# Mutating a Minibinder at the Surface of a Rhodanese Domain

The target is a rhodanese domain-containing protein from the Parcubacteria group.

Target sequence: MNSRQAYLQLRTHLLDCNMMEVTPQRLKEEVEKGTSMSIVDLQDAHEYEHSHIPGAVNIEFEKFEVEYTDILRDKDQTIVLYGEYDELGKGSESASTLEAAGYTKVGRVVGGLMGWKEAGYPTDGGRES

Starting minibinder: SRYEVLAAPLIEMIKEVGENEEYRKEAEELLALLKKGGKNNLFSVIDKLTYLYPKVEAQKAAQ

This is the structural model for those sequences.
């Protein structure tokens, strides 16, 4: 198996549902339009505090299974998940948890926080470090 | 288990990324993290690797 075949196999294995894929460009547009949504940052708390997508709330991936019900109370609200680099990993796993629990409008931000920054969009957070 | 099938493709991708001088250090760190194990480490490897791999492929195509 070459690396390209390995990459495609990985994508297929991890993407097993009809989760929305939201590009940074599309997310920027929806936020500017005032679309009602939850943007969920899966980073560790210290990383979130340093840099995150404006308007995002933090639910650490390690604590997601415990915390999501108290934070994401509307199962019909649009929810987009992201992490630092999230293409197939923490976002897809967390989305699977939400979909199994009956959430109906779950997506992920393609490329995560790094994709957002590479598109040239500003972040919120502190520069305390 | 569900996650054991991922090891072989992840290792192949890490090898390809590590052949790129710019990302060799990152590839070494990802392999070490993958070997350390655990679900959080596994998904951290997946996230960074799926971010890096297309960049490495794009750089090769530009040469």
């Amino acid at each position: 198996m070459n690396s390209r075949q390995a990459y495609l196999q990985l994508r297929t294995h991890l993407l097993d549902c009809n989760m929305m894929e939201v590009t940074p460009q599309r997310l920027k547009e929806e936020v500017e339009k005032g679309t009602s949504m939850s943007i969920v940052d899966l980073q560790d708390a210290h990383e979130y505090e340093h840099s995150h997508i404006p308007g995002a709330v933090n639910i650490e991936f390690e604590k997601f299974e415990v915390e999501y019900t108290d934070i994401l109370r509307d199962k019909d609200q649009t929810i987009v998940l992201y992490g630092e680099y999230d293409e197939l990993g923490k976002g897809s796993e967390s989305a699977s948890t939400l979909e199994a629990a009956g959430y109906t409008k779950v997506g992920r931000v393609v490329g995560g926080l790094m994709g957002w920054k590479e598109a040239g969009y500003p972040t919120d957070g502190g520069r305390e470090s | 288990s569900r996650y054991e099938v991922l090891a072989a493709p992840l290792i192949e991708m890490i090898k390809e990324v590590g052949e790129n001088e710019e990302y060799r250090k990152e590839a070494e760190e990802l392999l070490a993290l993958l070997k350390k194990g655990g679900k959080n480490n596994l998904f951290s490897v997946i996230d960074k690797l799926t971010y890096l791999y297309p960049k490495v492929e794009a750089q090769k195509a530009a040469q």

All structures and outcomes here are computed predictions, with no experiment to confirm them.

## 1. A8S + F43W + K48L

This mutant scores far below the starting design, which remains the baseline. In the binder's third helix, Phe43 lies against target Phe61, Gly89, Lys90 and Glu93. The larger tryptophan reaches Leu14 but gives up Glu93. Leu48 meets target Tyr85 as the lysine did, and Ser8 loses a faint contact with target Met1.

In the first helix, binder Val5 and Leu6 leave target His13, and binder Leu10 parts from target Leu10. The bulkier ring may shift the whole binder, though no single mutation can be blamed.

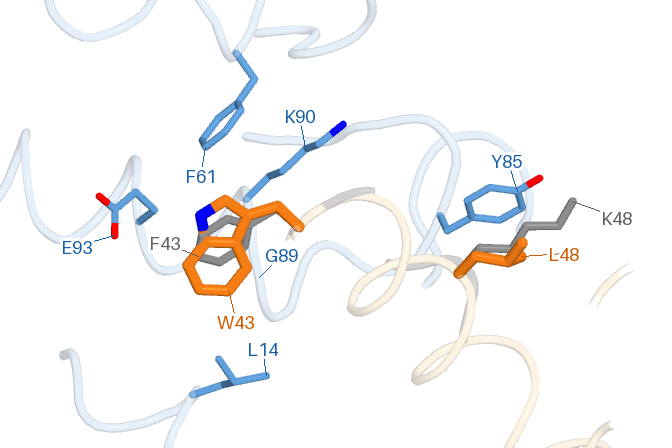
F43W and K48L near target Leu14, Phe61, Tyr85 and Glu93, with old side chains gray, new ones orange and target residues blue. The close-ups each come from a single predicted structure, whose polar contacts are dashed; the discussion ignores those that don't recur across predictions.

## 2. Y3R + P9K + F43Q

The calculation strongly disfavors this combination and finds no reliable placement for the binder. In the baseline, binder Tyr3 hydrogen-bonds to target Glu93, Pro9 rests on target Ala6, and Phe43 covers target Phe61 and Gly89. Putting charged or polar groups in place of these rings plausibly removes useful nonpolar surface, but the new contacts cannot be assessed.

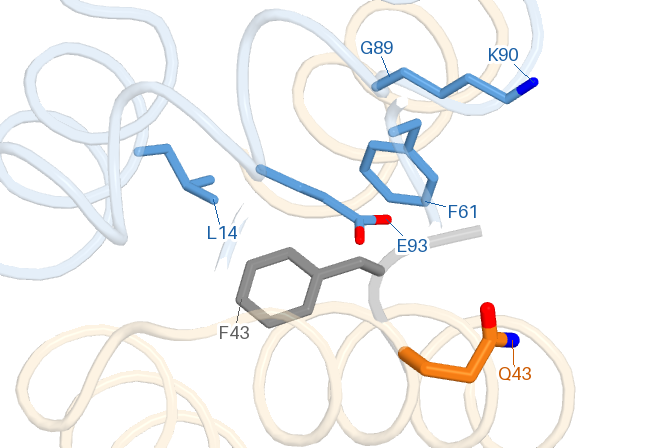
F43Q beside target Leu14, Phe61, Gly89, Lys90 and Glu93.

## 3. P9F

Alone, P9F scores far below the baseline. Where binder Pro9 meets target Ala6, phenylalanine extends to Asn2 and Ser3 as well. The first helix also changes partners: binder Arg2 loses its salt bridge to target Glu93, Tyr3 exchanges its hydrogen bond with Glu93 for contact with target His13, and Val5 leaves His13. In this setting, the ring seems to fit only by displacing its helix.

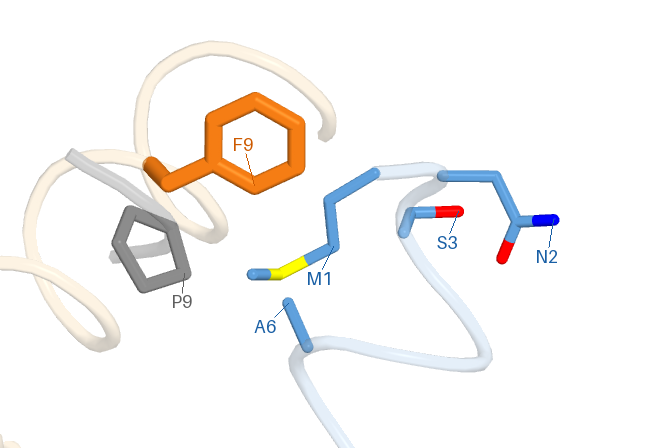
P9F near target Met1, Asn2, Ser3 and Ala6, with the old binder overlaid on the new pose.

## 4. I46V + K48E + E57A

These mutations in the third helix are disfavored by the calculation. Binder Ile46 spans target Leu14 and Gly89, whereas valine, one carbon smaller, reaches only Leu14. Glu48 stays against target Tyr85, Ala57 drops a marginal contact with target Ser3, and binder Asp47 stops packing against target Lys90. Looser packing could be responsible, as could the added negative charge facing an acidic target loop.

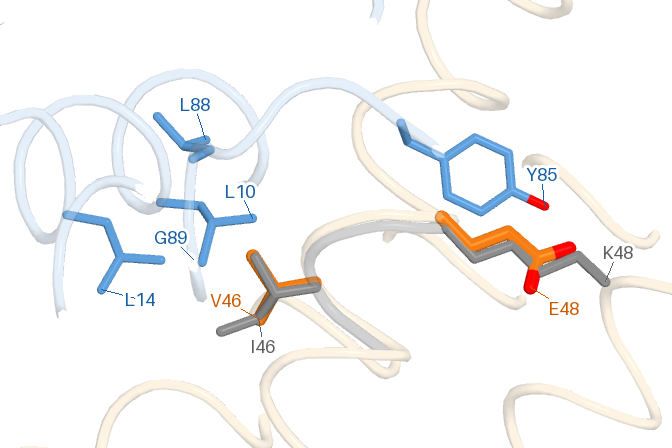
I46V and K48E with target Leu10, Leu14, Tyr85, Leu88 and Gly89.

## 5. P9E + E16D + K39Y

The mutant falls far below the baseline, and its position on the target is uncertain. Binder Lys39, in the third helix, normally lays its chain against target Phe61 and forms a salt bridge with Glu93, which tyrosine cannot do. Meanwhile, Glu9 brings a charge to the site facing target Ala6, and Asp16 shortens the side chain that reaches target Ser3. Any of these could contribute.

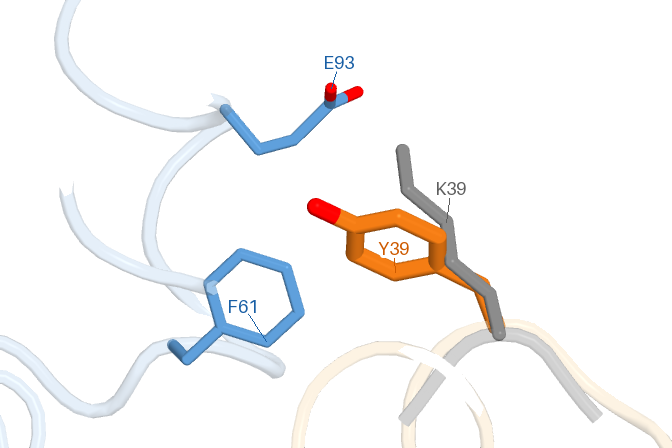
K39Y beside target Phe61 and Glu93, with the mutant overlaid on the baseline pose.

## 6. E12Q + D47E + P54A

This mutant scores about level with the baseline and is not retained. Binder Asp47 hydrogen-bonds to the backbone of target Gly89 and Lys90. The longer glutamate spreads along the loop from Gly83, bonding to the backbone of Glu84 and Lys90, but also approaches the like charge of Asp86. Either acid appears able to engage this loop.

Gln12 settles more firmly against target Ser3 and Ala6, and Ala54 loses a slight contact with target Tyr7. Target Ser3 gains a hydrogen bond from binder Glu16 and loses one from Tyr53. The gains and losses may simply cancel.

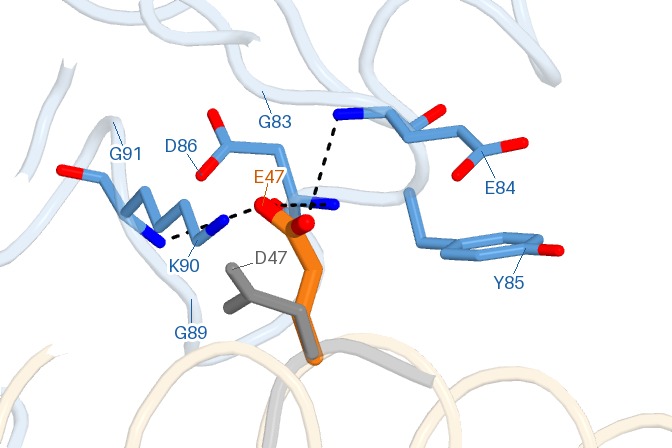
D47E at the target loop, including Glu84, Tyr85, Asp86, Gly89 and Lys90.

## 7. V5I + P9F + D47G

Together these mutations are strongly disfavored. Without a side chain, binder Gly47 only grazes the target loop, and the hydrogen bonds to Gly89 and Lys90 disappear. Phe9 meets target Asn2 and Ala6, Ile5 has no lasting partner, and binder Arg2 and Tyr3 again lose their bonds to target Glu93. Because P9F alone does comparable harm, the cost of removing Asp47 cannot be separated.

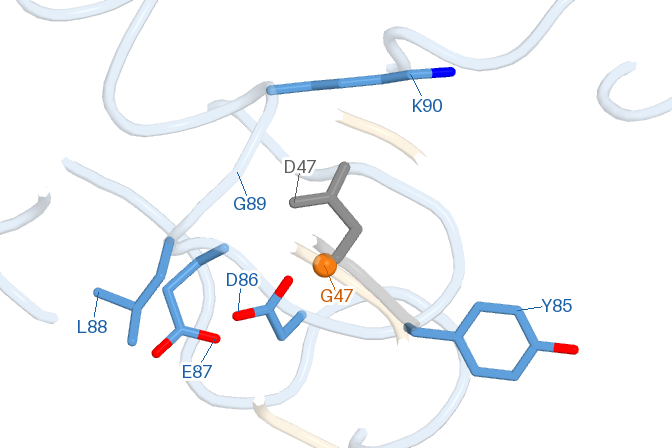
D47G facing the target segment from Tyr85 to Lys90.

## 8. F43H + D47L + E57D

Scoring far below the baseline, this mutant has no dependable docked structure. Histidine is a smaller, more polar substitute for binder Phe43 beside target Phe61. Leucine is similar in shape to Asp47 but cannot hydrogen-bond to the target backbone. These are likelier causes than shortening Glu57, which only brushes target Ser3.

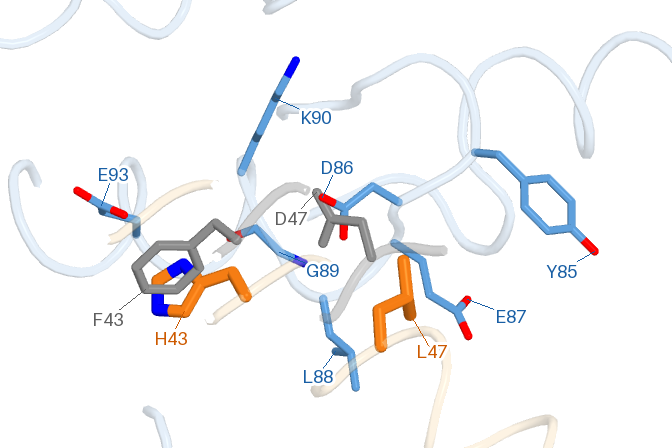
D47L and F43H near target residues Tyr85 to Lys90 and Glu93.

## 9. V5I

The calculation is essentially indifferent to V5I, and the baseline stands. Both valine and isoleucine lie against target His13, so the extra carbon seems to add little. Farther away, binder Asp47 loses contact with target Tyr85, and Tyr51 loses both Met114 and its hydrogen bond to Glu118, without an evident net penalty.

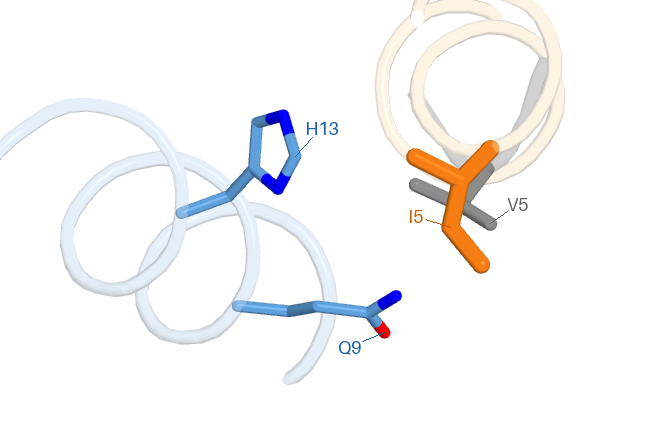
V5I beside target Gln9 and His13.

## 10. L10A

L10A is favored by the calculation and becomes the new baseline. Binder Leu10, in the first helix, touches target Leu10, whereas alanine makes no lasting target contact. Instead, binder Ile46 now reaches target Leu10, and Tyr3 adds packing to its hydrogen bond with target Glu93. Binder Val5, Met13 and Asp47 loosen their contacts with target His13, Leu10 and Tyr85, respectively.

The binder's leucine may have crowded the interface, keeping the third helix from settling. A hydrophobic contact is not necessarily worth the room it takes.

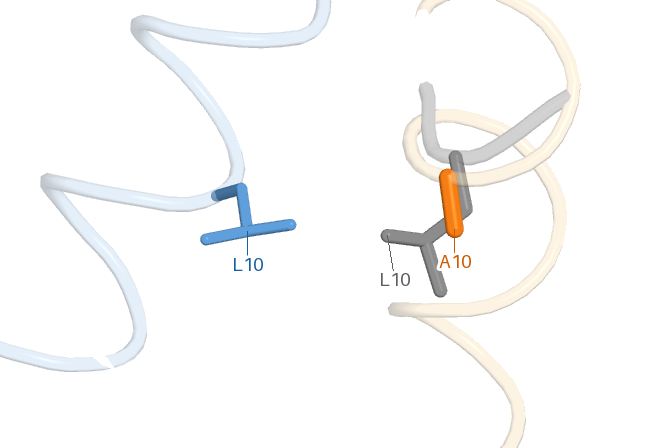
Binder mutation L10A opposite target Leu10.

## 11. V5I

On the Ala10 baseline, V5I scores much the same as its parent and is set aside. Valine now only skims target Gln9 and His13, and isoleucine restores a fuller contact with His13. However, binder Tyr3 loses both its packing and its hydrogen bond with target Glu93, which may offset the gain.

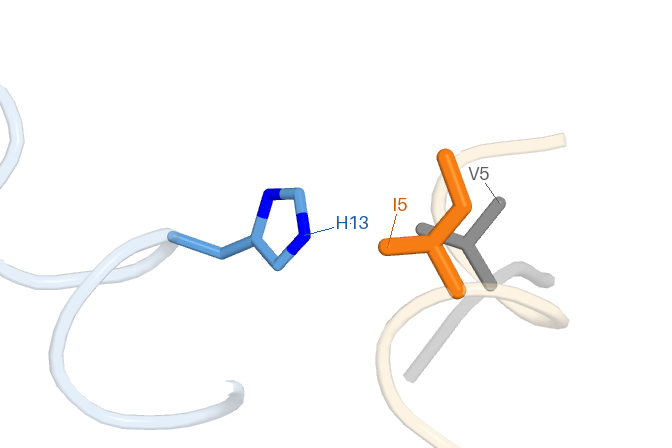
V5I next to target His13.

## 12. Y53L

This mutation scores below the baseline. Binder Tyr53, late in the third helix, rests against target Ser3 and Tyr7 and hydrogen-bonds to Ser3 and the backbone of Arg4. Leucine keeps only the packing against Ser3, and new contacts along the binder's first helix do not compensate. The site appears to suit an aromatic ring with a polar tip, although ring and hydroxyl are not tested separately.

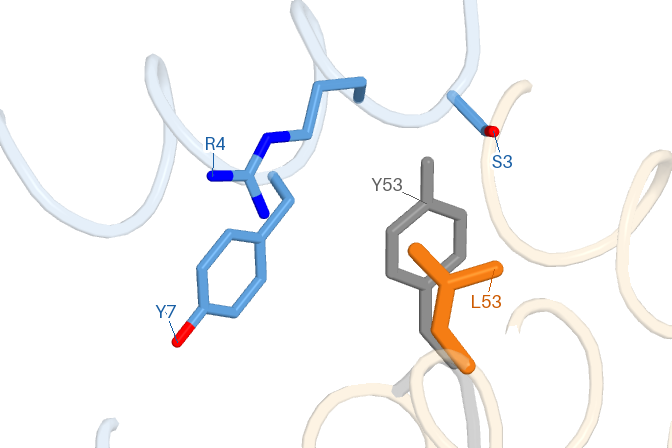
Y53L with target Ser3, Arg4 and Tyr7.

## 13. P9F

With Ala10 in place, the calculation strongly disfavors P9F and cannot settle on a bound arrangement. Binder Pro9 in this baseline lies against target Met1 and Ala6. The room made at the neighboring position is evidently not enough, by itself, for phenylalanine to be accepted.

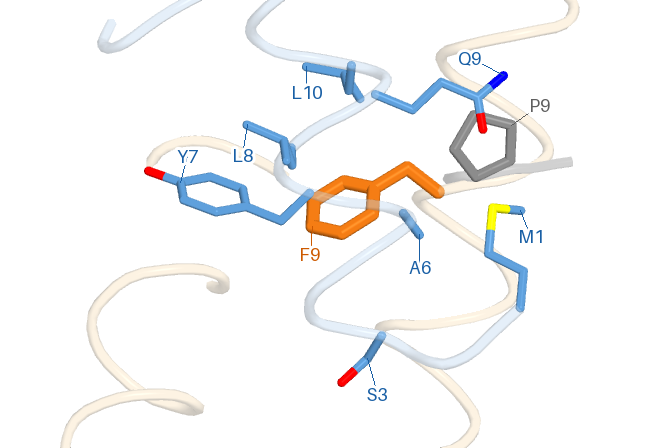
P9F near target Met1, Ala6, Gln9 and Leu10, with the mutant overlaid on the baseline pose.

## 14. Y3D + V5I + P9F

This mutant scores above the baseline and replaces it, carrying all three mutations forward with L10A. Binder Phe9 now lies along target Met1, Ala6, Gln9, Leu10 and His13, and Glu12 gains contact with Ala6. Asp3 has no steady partner, having lost the tyrosine's interactions with target Glu93, while Ile5 only grazes target His13.

From the same parent, P9F alone is strongly disfavored and V5I alone is neutral, so the effect of a mutation depends on its neighbors. Removing Tyr3 may let the first helix reposition, but Y3D is never tested alone and cannot be given the credit.

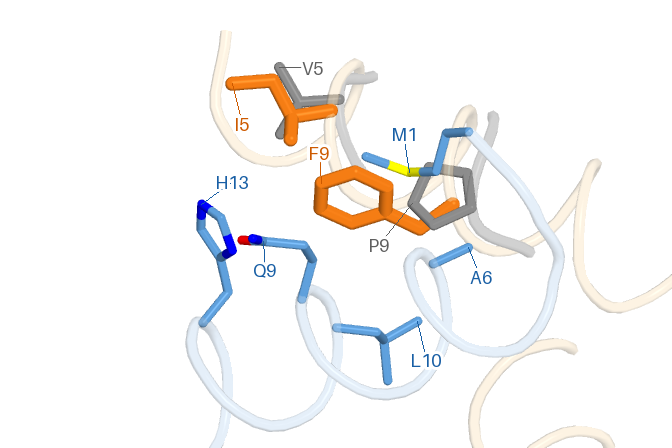
P9F and V5I with target Met1, Ala6, Gln9, Leu10 and His13.

## 15. F9A

The calculation finds little difference between F9A and the baseline, so Phe9 stays. Alanine retains only target Ala6, but binder Arg2, Ile5 and Leu6 gain contacts with target His13, Gln9 and Leu10, respectively. These neighbors seem to take over the vacated surface. The broad contact made by phenylalanine is therefore dispensable in the model.

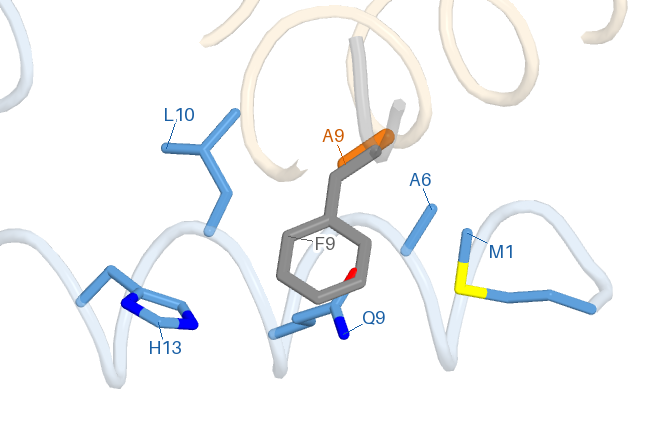
F9A facing target Met1, Ala6, Gln9, Leu10 and His13.

## 16. F9T

F9T scores far below the baseline and is discarded. Threonine touches target Ala6 and Leu10. Binder Glu12 leaves target Ala6, Phe43 leaves Leu14, and Tyr53 loses its hydrogen bond to Ser3, although Glu16, Lys48 and Thr50 gain interactions.

Lost bulk cannot be the explanation, since alanine is tolerated. A branched, polar side chain may fit this largely nonpolar site poorly, but the contacts do not account for the size of the drop.

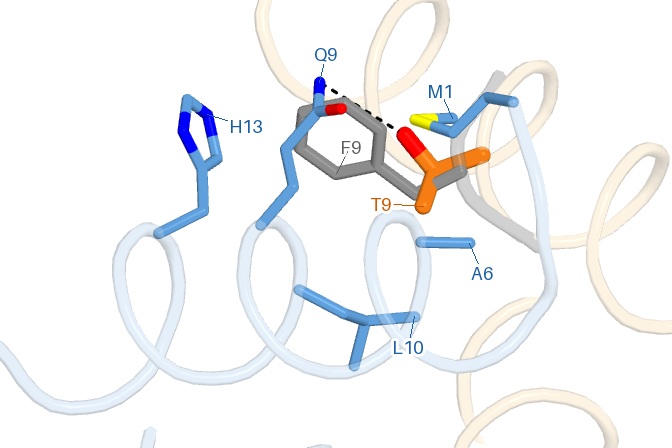
F9T among target Met1, Ala6, Gln9, Leu10 and His13.

## What the predictions favor

The best design carries Y3D + V5I + P9F + L10A. It scores far above the starting design, and its interface is predicted with confidence.

Final minibinder: SRDEILAAFAIEMIKEVGENEEYRKEAEELLALLKKGGKNNLFSVIDKLTYLYPKVEAQKAAQ

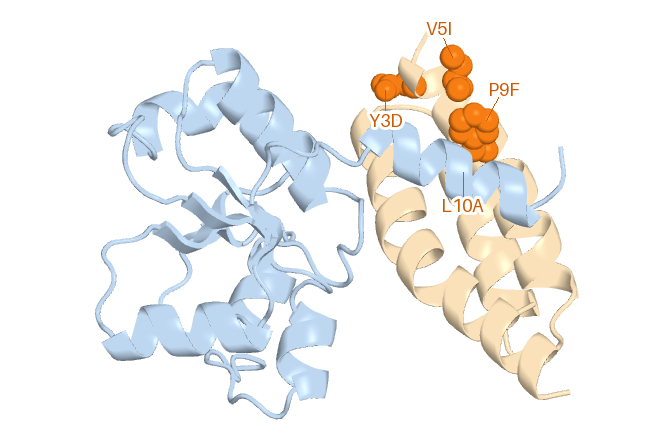
The final complex, with the target pale blue, the binder pale orange and side chains that differ from the start shown as orange spheres.

Much of the modelled interface rests on the binder's third helix. The clearest preference is for Tyr53, whose ring and hydroxyl engage target Ser3, Arg4 and Tyr7. The best design also keeps Phe43 against target Leu14 and Phe61, Ile46 against target Leu10, Lys39 paired with target Glu93, and an acid at position 47 bonded to the target loop backbone. Support for these comes from combined mutations and is less direct. Binder Tyr51 meets target Tyr85, Met114 and Glu118, and Ser44 bonds to target Lys90, but neither is varied.

On the first helix, binder Arg2 pairs with target Glu93, while Leu6 and Met13 supply hydrophobic contact with the target's N-terminal helix. The predictions favor alanine over leucine at binder position 10 and accept valine or isoleucine at 5. Position 9 takes phenylalanine or alanine when Asp3, Ile5 and Ala10 are present.

The calculations argue against threonine at binder position 9, phenylalanine there while Tyr3 remains, and leucine at 53. More tentatively, they discourage replacing Phe43 or removing the acid at 47. Overall, they favor a third helix that keeps its aromatic and polar anchors, beside a first helix that fits without crowding it.